Biochemist: The target is a putative odorant-binding protein from Triatominae.

Target sequence: MYLLCFIFTLICTFLSTNSTLVNKNLTKQELEDLEMTAMEECRIKFNIDEKIIDDYFNESTTLPVTQDFKCMLTCQDERLGYVNNQVINWDLMRVAQNIYYQDYDNVEKYVEVVDNCEKNGITENEDTCDISFQITECFRKQYIEQGLEW

Starting binder: ETLEELFNKLPPNQQFQIRLLMRRIVASDEDDEDEDEIIETLEMLAEALYIILKHGKEKGLTPQQRVEKLKKSKKVYKESKTPEEFEKKLLQ

Structure prediction before any mutation:
Amino acid sequence: MYLLCFIFTLICTFLSTNSTLVNKNLTKQELEDLEMTAMEECRIKFNIDEKIIDDYFNESTTLPVTQDFKCMLTCQDERLGYVNNQVINWDLMRVAQNIYYQDYDNVEKYVEVVDNCEKNGITENEDTCDISFQITECFRKQYIEQGLEW
Amino acid sequence: ETLEELFNKLPPNQQFQIRLLMRRIVASDEDDEDEDEIIETLEMLAEALYIILKHGKEKGLTPQQRVEKLKKSKKVYKESKTPEEFEKKLLQ
Repeated sequence: MYLLCFIFTLICTFLSTNSTLVNKNLTKQELEDLEMTAMEECRIKFNIDEKIIDDYFNESTTLPVTQDFKCMLTCQDERLGYVNNQVINWDLMRVAQNIYYQDYDNVEKYVEVVDNCEKNGITENEDTCDISFQITECFRKQYIEQGLEW
Repeated sequence: ETLEELFNKLPPNQQFQIRLLMRRIVASDEDDEDEDEIIETLEMLAEALYIILKHGKEKGLTPQQRVEKLKKSKKVYKESKTPEEFEKKLLQ
């Protein structure tokens, strides 16, 4: 019985919100809930197998380079406000890092990942689905180079 | 250590992955609206996650191995007659 309370909190969204957009006032849990919801909606939209999502979380694998996976990532970032019409909101990504890692002594290194990717991480191209894939690859590389746990 | 304490020590990405997986497991049972089955699935997930996080450390489980064991937890639960059998089979 008592373990049910904690599991319920992990599975259900505690706060009702009318917005999918990330902002500085979210708790870590609220931010995670928004990102989970956006990822699942976009995964279903682009018919992405749940097993493919495992590769995203496993730093030892290469990310899938399929067009549908790239479009899923862009769909998620657009729903959350990180990307709007091919324009990257780097300040909002820094906000998100500060929320996720607020309890870490080295939060500044996680924010620095965003700074580094803003400076040197993205190459313009005609593929509108490639922008979030490039951001994700840059983040994974920066986490490894900085010795941060993915 | 409590389940909450064990879970909160995980990196944010692992917490995210586990949460996402648990939501999918509960959603797969919810083709109809049987609330009793939902509650049983939640109780099973709490026990499985505790076993994986608490005892998996002794077995040296990687993050991916923990995810794979959680994926099979419902099947193992249905095949087990006792909590001891569930734990043993889940950690195999």

Structural biologist: Every structure and binding effect we discuss is computed, not measured.

Biochemist: The first variant changes binder glutamate 4 to glutamine, asparagine 13 to aspartate and glutamate 68 to alanine, in helices 1, 2 and 4. The originals respectively touch target Phe6, hydrogen-bond to Trp150's backbone and sit near Asp54. Is binding up, down or flat?

Structural biologist: Predicted to be far down, with no reliable placement of the binder. Perhaps the new aspartate suits the target's acidic end poorly, but no single replacement can be blamed. The start remains the working design.

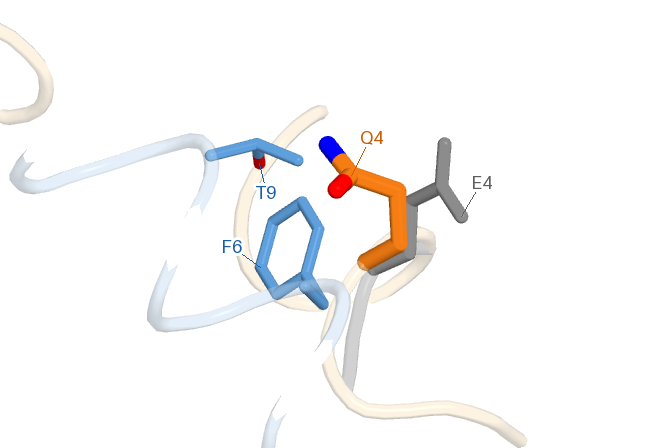
Glutamate 4 to glutamine, overlaid on the earlier pose near target Phe6 and Thr9, with the old side chain gray, the new orange and target residues blue. These views use one predicted model apiece and draw its polar contacts as dashes; a bond that most other predictions lack is treated as absent in the text.

Biochemist: Helix 3's Ala46 rests against target Leu3 and Ile7. Should I worry about alanine 46 to glycine?

Structural biologist: No, predicted binding seems unchanged. Glycine only grazes those residues, suggesting the methyl group contributes little. Alanine stays.

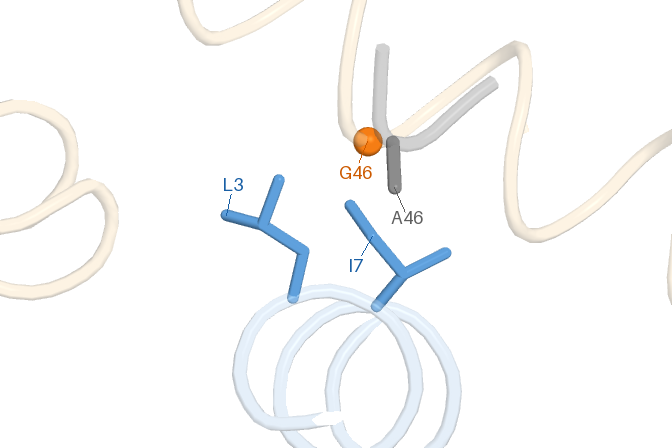
Alanine 46 to glycine, beside target Leu3 and Ile7.

Biochemist: Helix 2's Gln17 hydrogen-bonds to target Asp54 and touches Phe57. Does glutamine 17 to histidine make a weaker or stronger partner?

Structural biologist: Stronger, by prediction, so it enters the working design. Histidine keeps both contacts and also lies against Asp54, so its ring may fit more snugly. Binder Arg24 gains a salt bridge to that aspartate, while binder Glu68's like charge is no longer close to it.

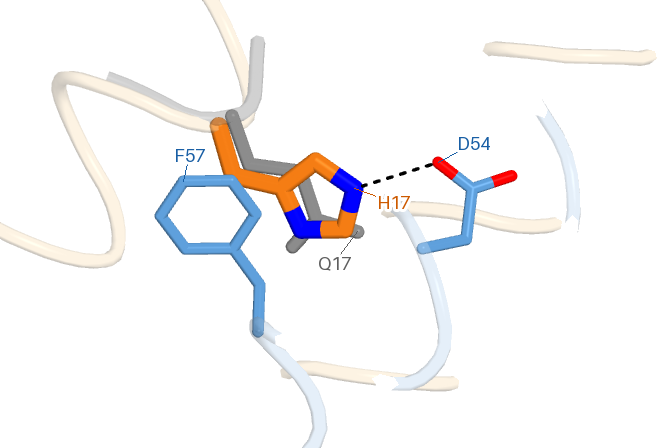
Glutamine 17 to histidine, beside target Asp54 and Phe57.

Biochemist: Helix 2's Arg19 forms salt bridges with target Glu32 and Asp33, bonds to Leu10's backbone and touches Met36. Does arginine 19 to tryptophan make the binder less effective?

Structural biologist: Yes, less effective in the model. Tryptophan touches all four plus target Gln29, but that packing probably cannot repay the lost salt bridges and hydrogen bond. Arginine stays.

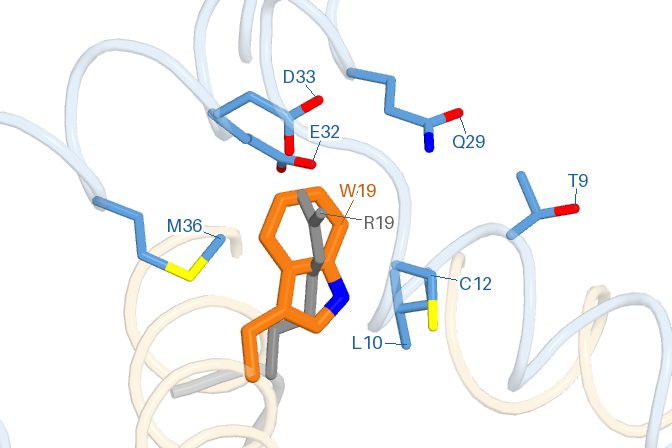
Arginine 19 to tryptophan, among target Leu10, Glu32, Asp33 and Met36.

Biochemist: Helix 4's Gln64 touches and hydrogen-bonds to target Asn58. What's the likely effect of glutamine 64 to glutamate?

Structural biologist: No real change is predicted. Glutamate loses the packing but still hydrogen-bonds, which may suffice. It isn't kept.

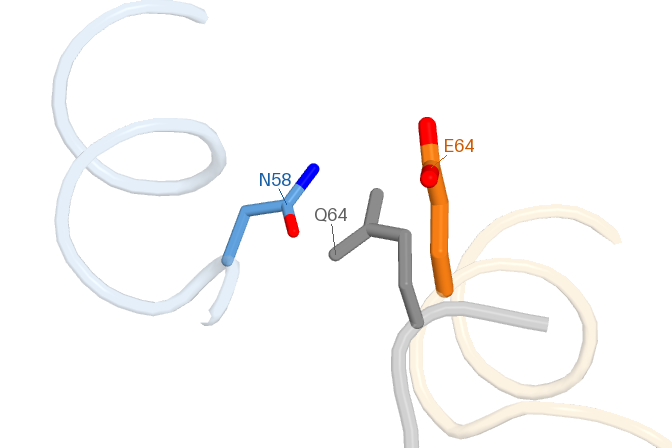
Glutamine 64 to glutamate, beside target Asn58.

Biochemist: Helix 2's Leu20 lies against target Met36 and Phe57. Up, down or flat after leucine 20 to tryptophan?

Structural biologist: Predicted binding is up, and tryptophan joins the working design. It contacts target Met36, Met39, Glu50 and Ile53 and hydrogen-bonds to Glu40. The larger ring, with its NH donor, probably suits this partly greasy, partly acidic patch, even though binder Arg24 loses its bridge to target Asp54.

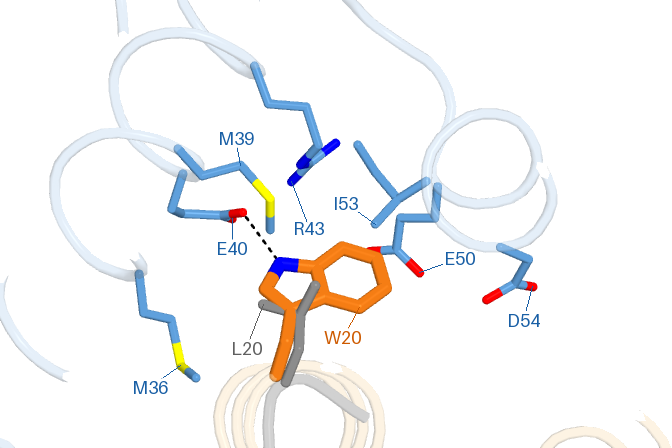
Leucine 20 to tryptophan, among target Met36, Met39, Glu40, Glu50 and Ile53.

Biochemist: Binder Ala46 still touches target Leu3 and Ile7. Should I worry about alanine 46 to glycine in this background?

Structural biologist: No, modelled binding is again about the same. Those contacts fade, apparently at little cost, and alanine remains.

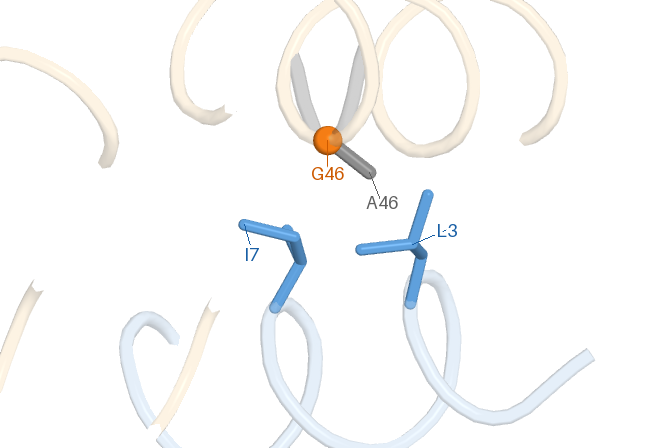
Alanine 46 to glycine, near target Leu3 and Ile7.

Biochemist: Helix 2's Met22 meets target Leu10 and Ile11. Is the methionine 22 to valine variant weaker or stronger?

Structural biologist: Neither, the prediction suggests. Valine meets target Ile7 and Leu10, plausibly trading one hydrophobic contact for another. Methionine stays.

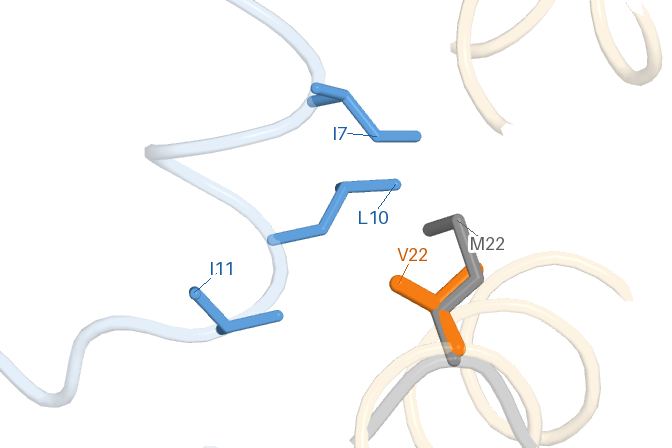
Methionine 22 to valine, beside target Ile7, Leu10 and Ile11.

Biochemist: Binder Asn13 touches target Phe57 and Trp150, bonding to the latter's backbone. Does asparagine 13 to histidine make binding less effective?

Structural biologist: No, it is predicted to be equally effective. Histidine loses the hydrogen bond but touches target Tyr143 as well as both earlier partners, so aromatic packing may compensate. Asparagine is retained.

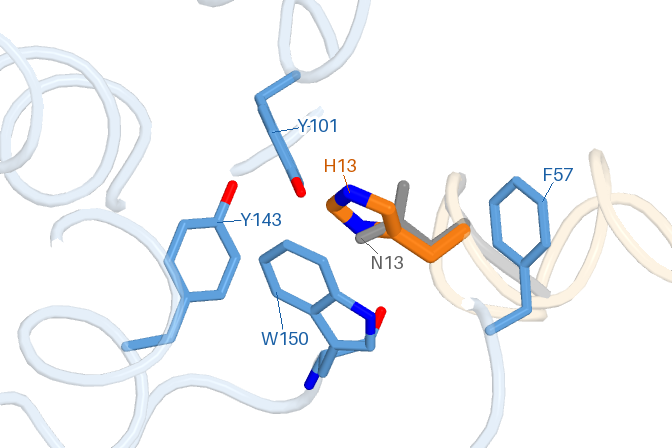
Asparagine 13 to histidine, among target Phe57, Tyr143 and Trp150.

Biochemist: Next come leucine 3 to isoleucine in helix 1, histidine 17 to glutamine, and leucine 49 to glutamine in helix 3. Binder Leu3 touches target Leu3, Phe6 and Ile7; His17 engages target Asp54 and Phe57; Leu49 grazes target Ile7 and Leu10. What's the likely effect?

Structural biologist: A predicted loss, so none is kept. Ile3 retains its partners and Gln49 touches target Ile7, but Gln17 lacks the bond to target Asp54, and binder Trp20 loses its bond to target Glu40. That fits histidine's earlier advantage, though the other replacements may contribute.

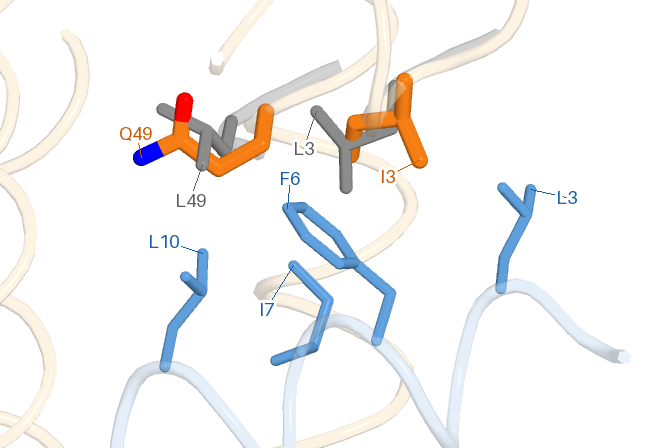
Leucine 3 to isoleucine and leucine 49 to glutamine, near target Leu3, Phe6, Ile7 and Leu10.

Biochemist: With binder Leu3 against target Leu3, Phe6 and Ile7, is binding up, down or flat after leucine 3 to tryptophan?

Structural biologist: Flat, as computed. Tryptophan makes no consistent target contact, which suggests this position's packing is dispensable. Leucine stays.

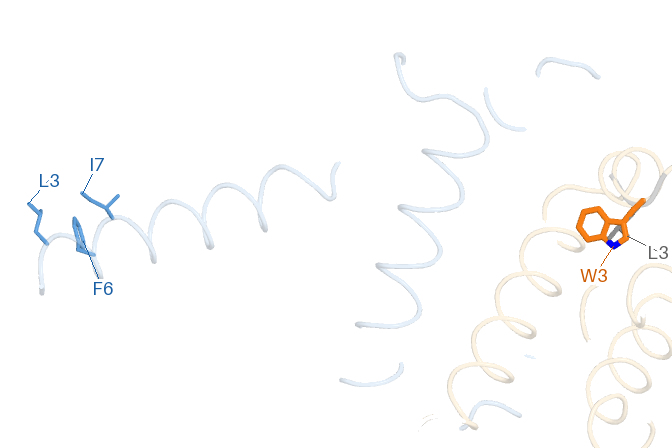
Leucine 3 to tryptophan, with target Leu3, Phe6 and Ile7.

Biochemist: Now proline 11 to serine in the loop before helix 2, with phenylalanine 16 to lysine and leucine 21 to lysine within that helix. Pro11 touches target Glu149; Phe16 touches target Glu32, Glu35, Met36, Met39 and Phe57; Leu21 has no lasting target partner. Should I worry?

Structural biologist: No, binding is predicted to improve, and all three enter the working design. Ser11 adds a hydrogen bond to target Trp150's backbone. Lys16 still touches target Glu32, Met36 and Phe57 and bonds to Tyr100, while Lys21 forms salt bridges with target Glu50 and Asp54. Binder Asn13 gains bonds to target Glu59 and Phe57's backbone, although binder Arg24 and Lys71 each lose a salt bridge. Positive charge plausibly suits this acidic surface, but the credit belongs to the set.

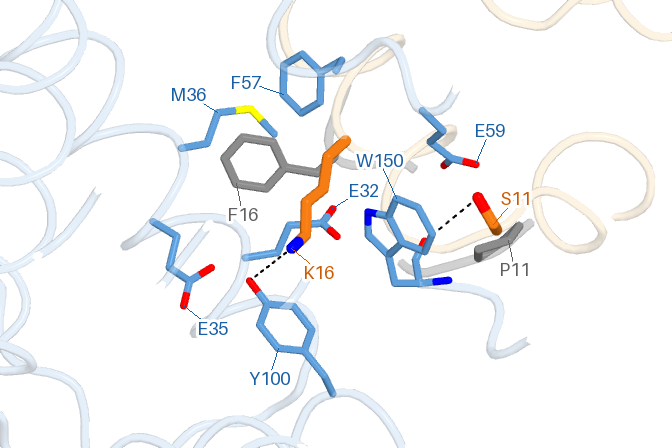
Phenylalanine 16 to lysine and proline 11 to serine, among target Glu32, Met36, Phe57, Tyr100 and Trp150.

Biochemist: Pro12, opening helix 2, rests on target Trp150. Does proline 12 to tyrosine give a weaker or stronger partner?

Structural biologist: Weaker, in the model. Tyrosine reaches target Glu32, Tyr100 and Tyr101 and bonds to Glu35, but binder Asn13 loses both its new hydrogen bonds. The bulky ring may unsettle its neighbour. Proline stays.

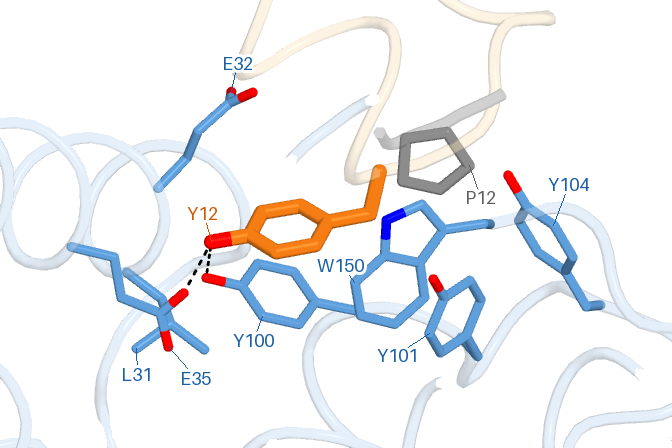
Proline 12 to tyrosine, among target Glu32, Glu35, Tyr100, Tyr101 and Trp150.

Biochemist: Along helix 2, Lys16 bonds to target Tyr100, Trp20 bonds to target Glu40, and Arg24 pairs with that glutamate near target Arg43. Do lysine 16 to isoleucine, tryptophan 20 to leucine and arginine 24 to tyrosine together make the binder less effective?

Structural biologist: Yes, by prediction, so none carries forward. Ile16 keeps its packing without the hydrogen bond, Leu20 touches only target Met36 and Phe57, and Tyr24 exchanges the salt bridge for hydrogen bonds to target Glu40 and Arg43. Lost charge and lost bulk could both matter.

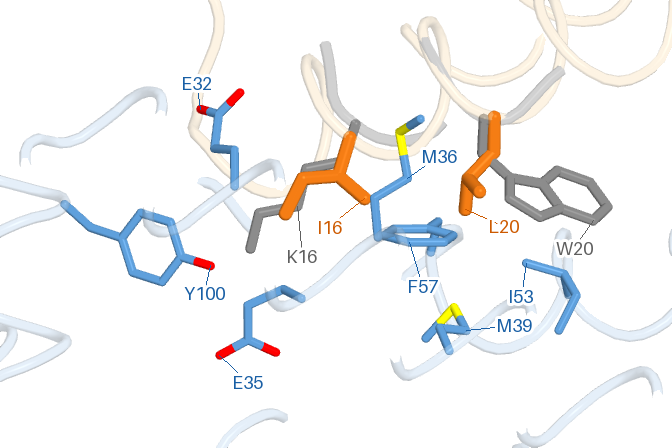
Tryptophan 20 to leucine and lysine 16 to isoleucine, among target Met36, Met39, Phe57 and Tyr100.

Biochemist: Besides bonding to target Glu40, binder Trp20 touches target Met39, Glu50, Ile53 and Phe57. What's the likely effect of tryptophan 20 to leucine alone?

Structural biologist: A loss in predicted binding. Leucine again reaches only target Met36 and Phe57, and binder Asn13's bonds to target Phe57 and Glu59 disappear. This isolates tryptophan's value, probably its reach and hydrogen bond, and it stays.

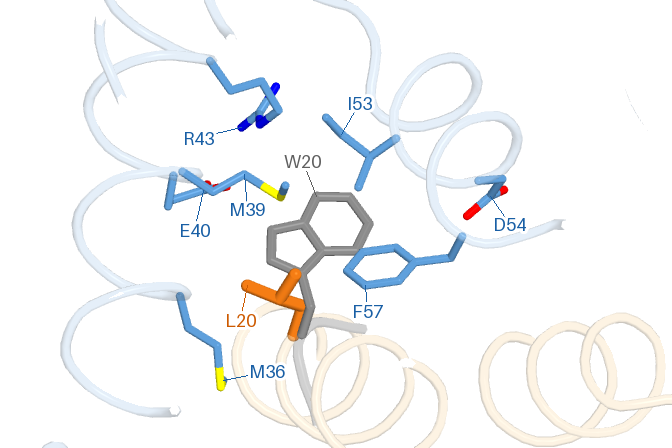
Tryptophan 20 to leucine, among target Met36, Met39, Glu40, Ile53 and Phe57.

Biochemist: Helix 2's Arg23 touches target Ile11 and Met36 and bonds to Thr13 and Thr37. Up, down or flat after arginine 23 to methionine?

Structural biologist: Predicted flat. Methionine lies against target Ile11, Phe14, Leu15 and Glu40, perhaps offsetting the lost hydrogen bonds with packing. Arginine remains.

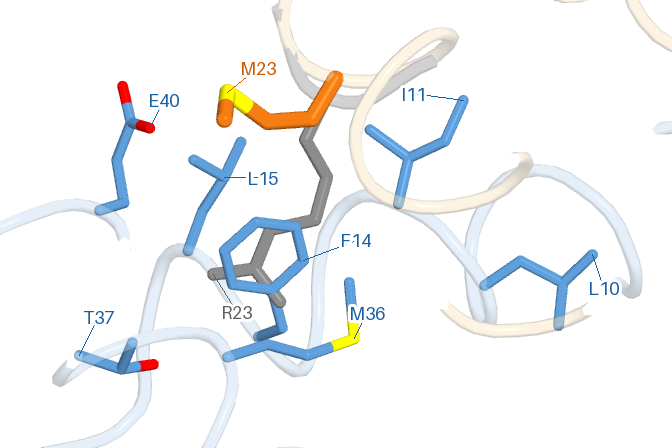
Arginine 23 to methionine, among target Ile11, Phe14, Leu15 and Glu40.

Biochemist: Helix 1's Glu4 touches target Phe6. Should I worry about glutamate 4 to aspartate?

Structural biologist: No, computed binding hardly moves. Aspartate keeps the charge and contact, so length seems unimportant here. Glutamate stays.

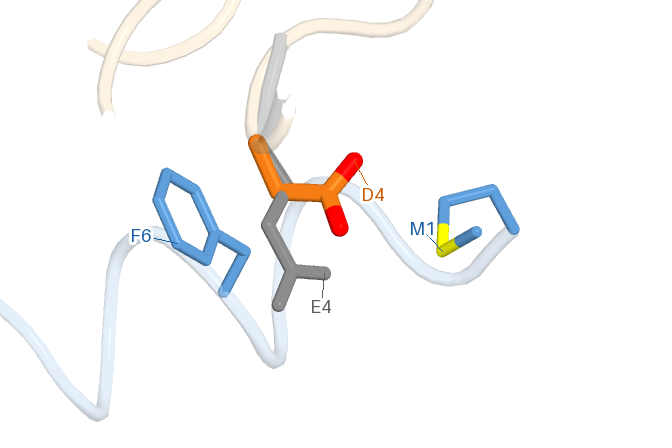
Glutamate 4 to aspartate, near target Met1 and Phe6.

Biochemist: Which design comes out best?

Structural biologist: The one carrying Ser11, Lys16, His17, Trp20 and Lys21. It is predicted to bind far better than the start, with a confidently modelled interface.

Final binder: ETLEELFNKLSPNQQKHIRWKMRRIVASDEDDEDEDEIIETLEMLAEALYIILKHGKEKGLTPQQRVEKLKKSKKVYKESKTPEEFEKKLLQ

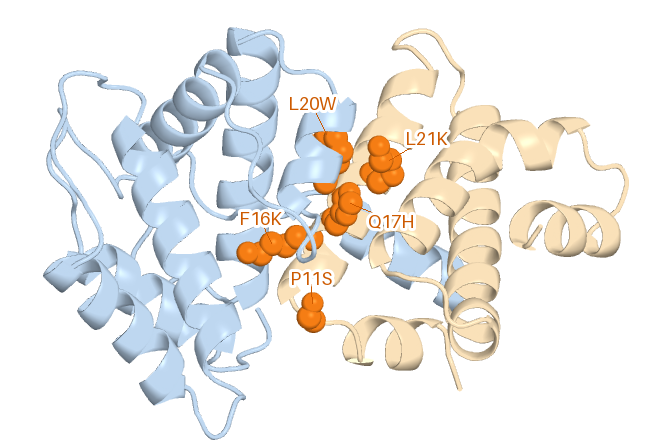
The final complex, with the target pale blue, the binder pale orange and side chains differing from the start as orange spheres.

Biochemist: So what does this target want from a binder?

Structural biologist: The predictions favor an interface carried by binder helix 2, combining packing with polar contacts to acidic residues. They favor tryptophan at 20, reaching target Met39, Ile53 and Glu40; histidine at 17, against target Asp54 and Phe57; and arginine at 19, pairing with target Glu32 and Asp33. Lysines at 16 and 21 with serine at 11 are favored as a group.

Binder positions 3, 4, 22 and 46, facing the target's hydrophobic N-terminal helix, tolerate the single replacements tried without gaining, as do 13, 23 and 64. The predictions argue against shrinking 20 to leucine, trading the charge at 19 for tryptophan, placing tyrosine at 12, or combining Gln4, Asp13 and Ala68.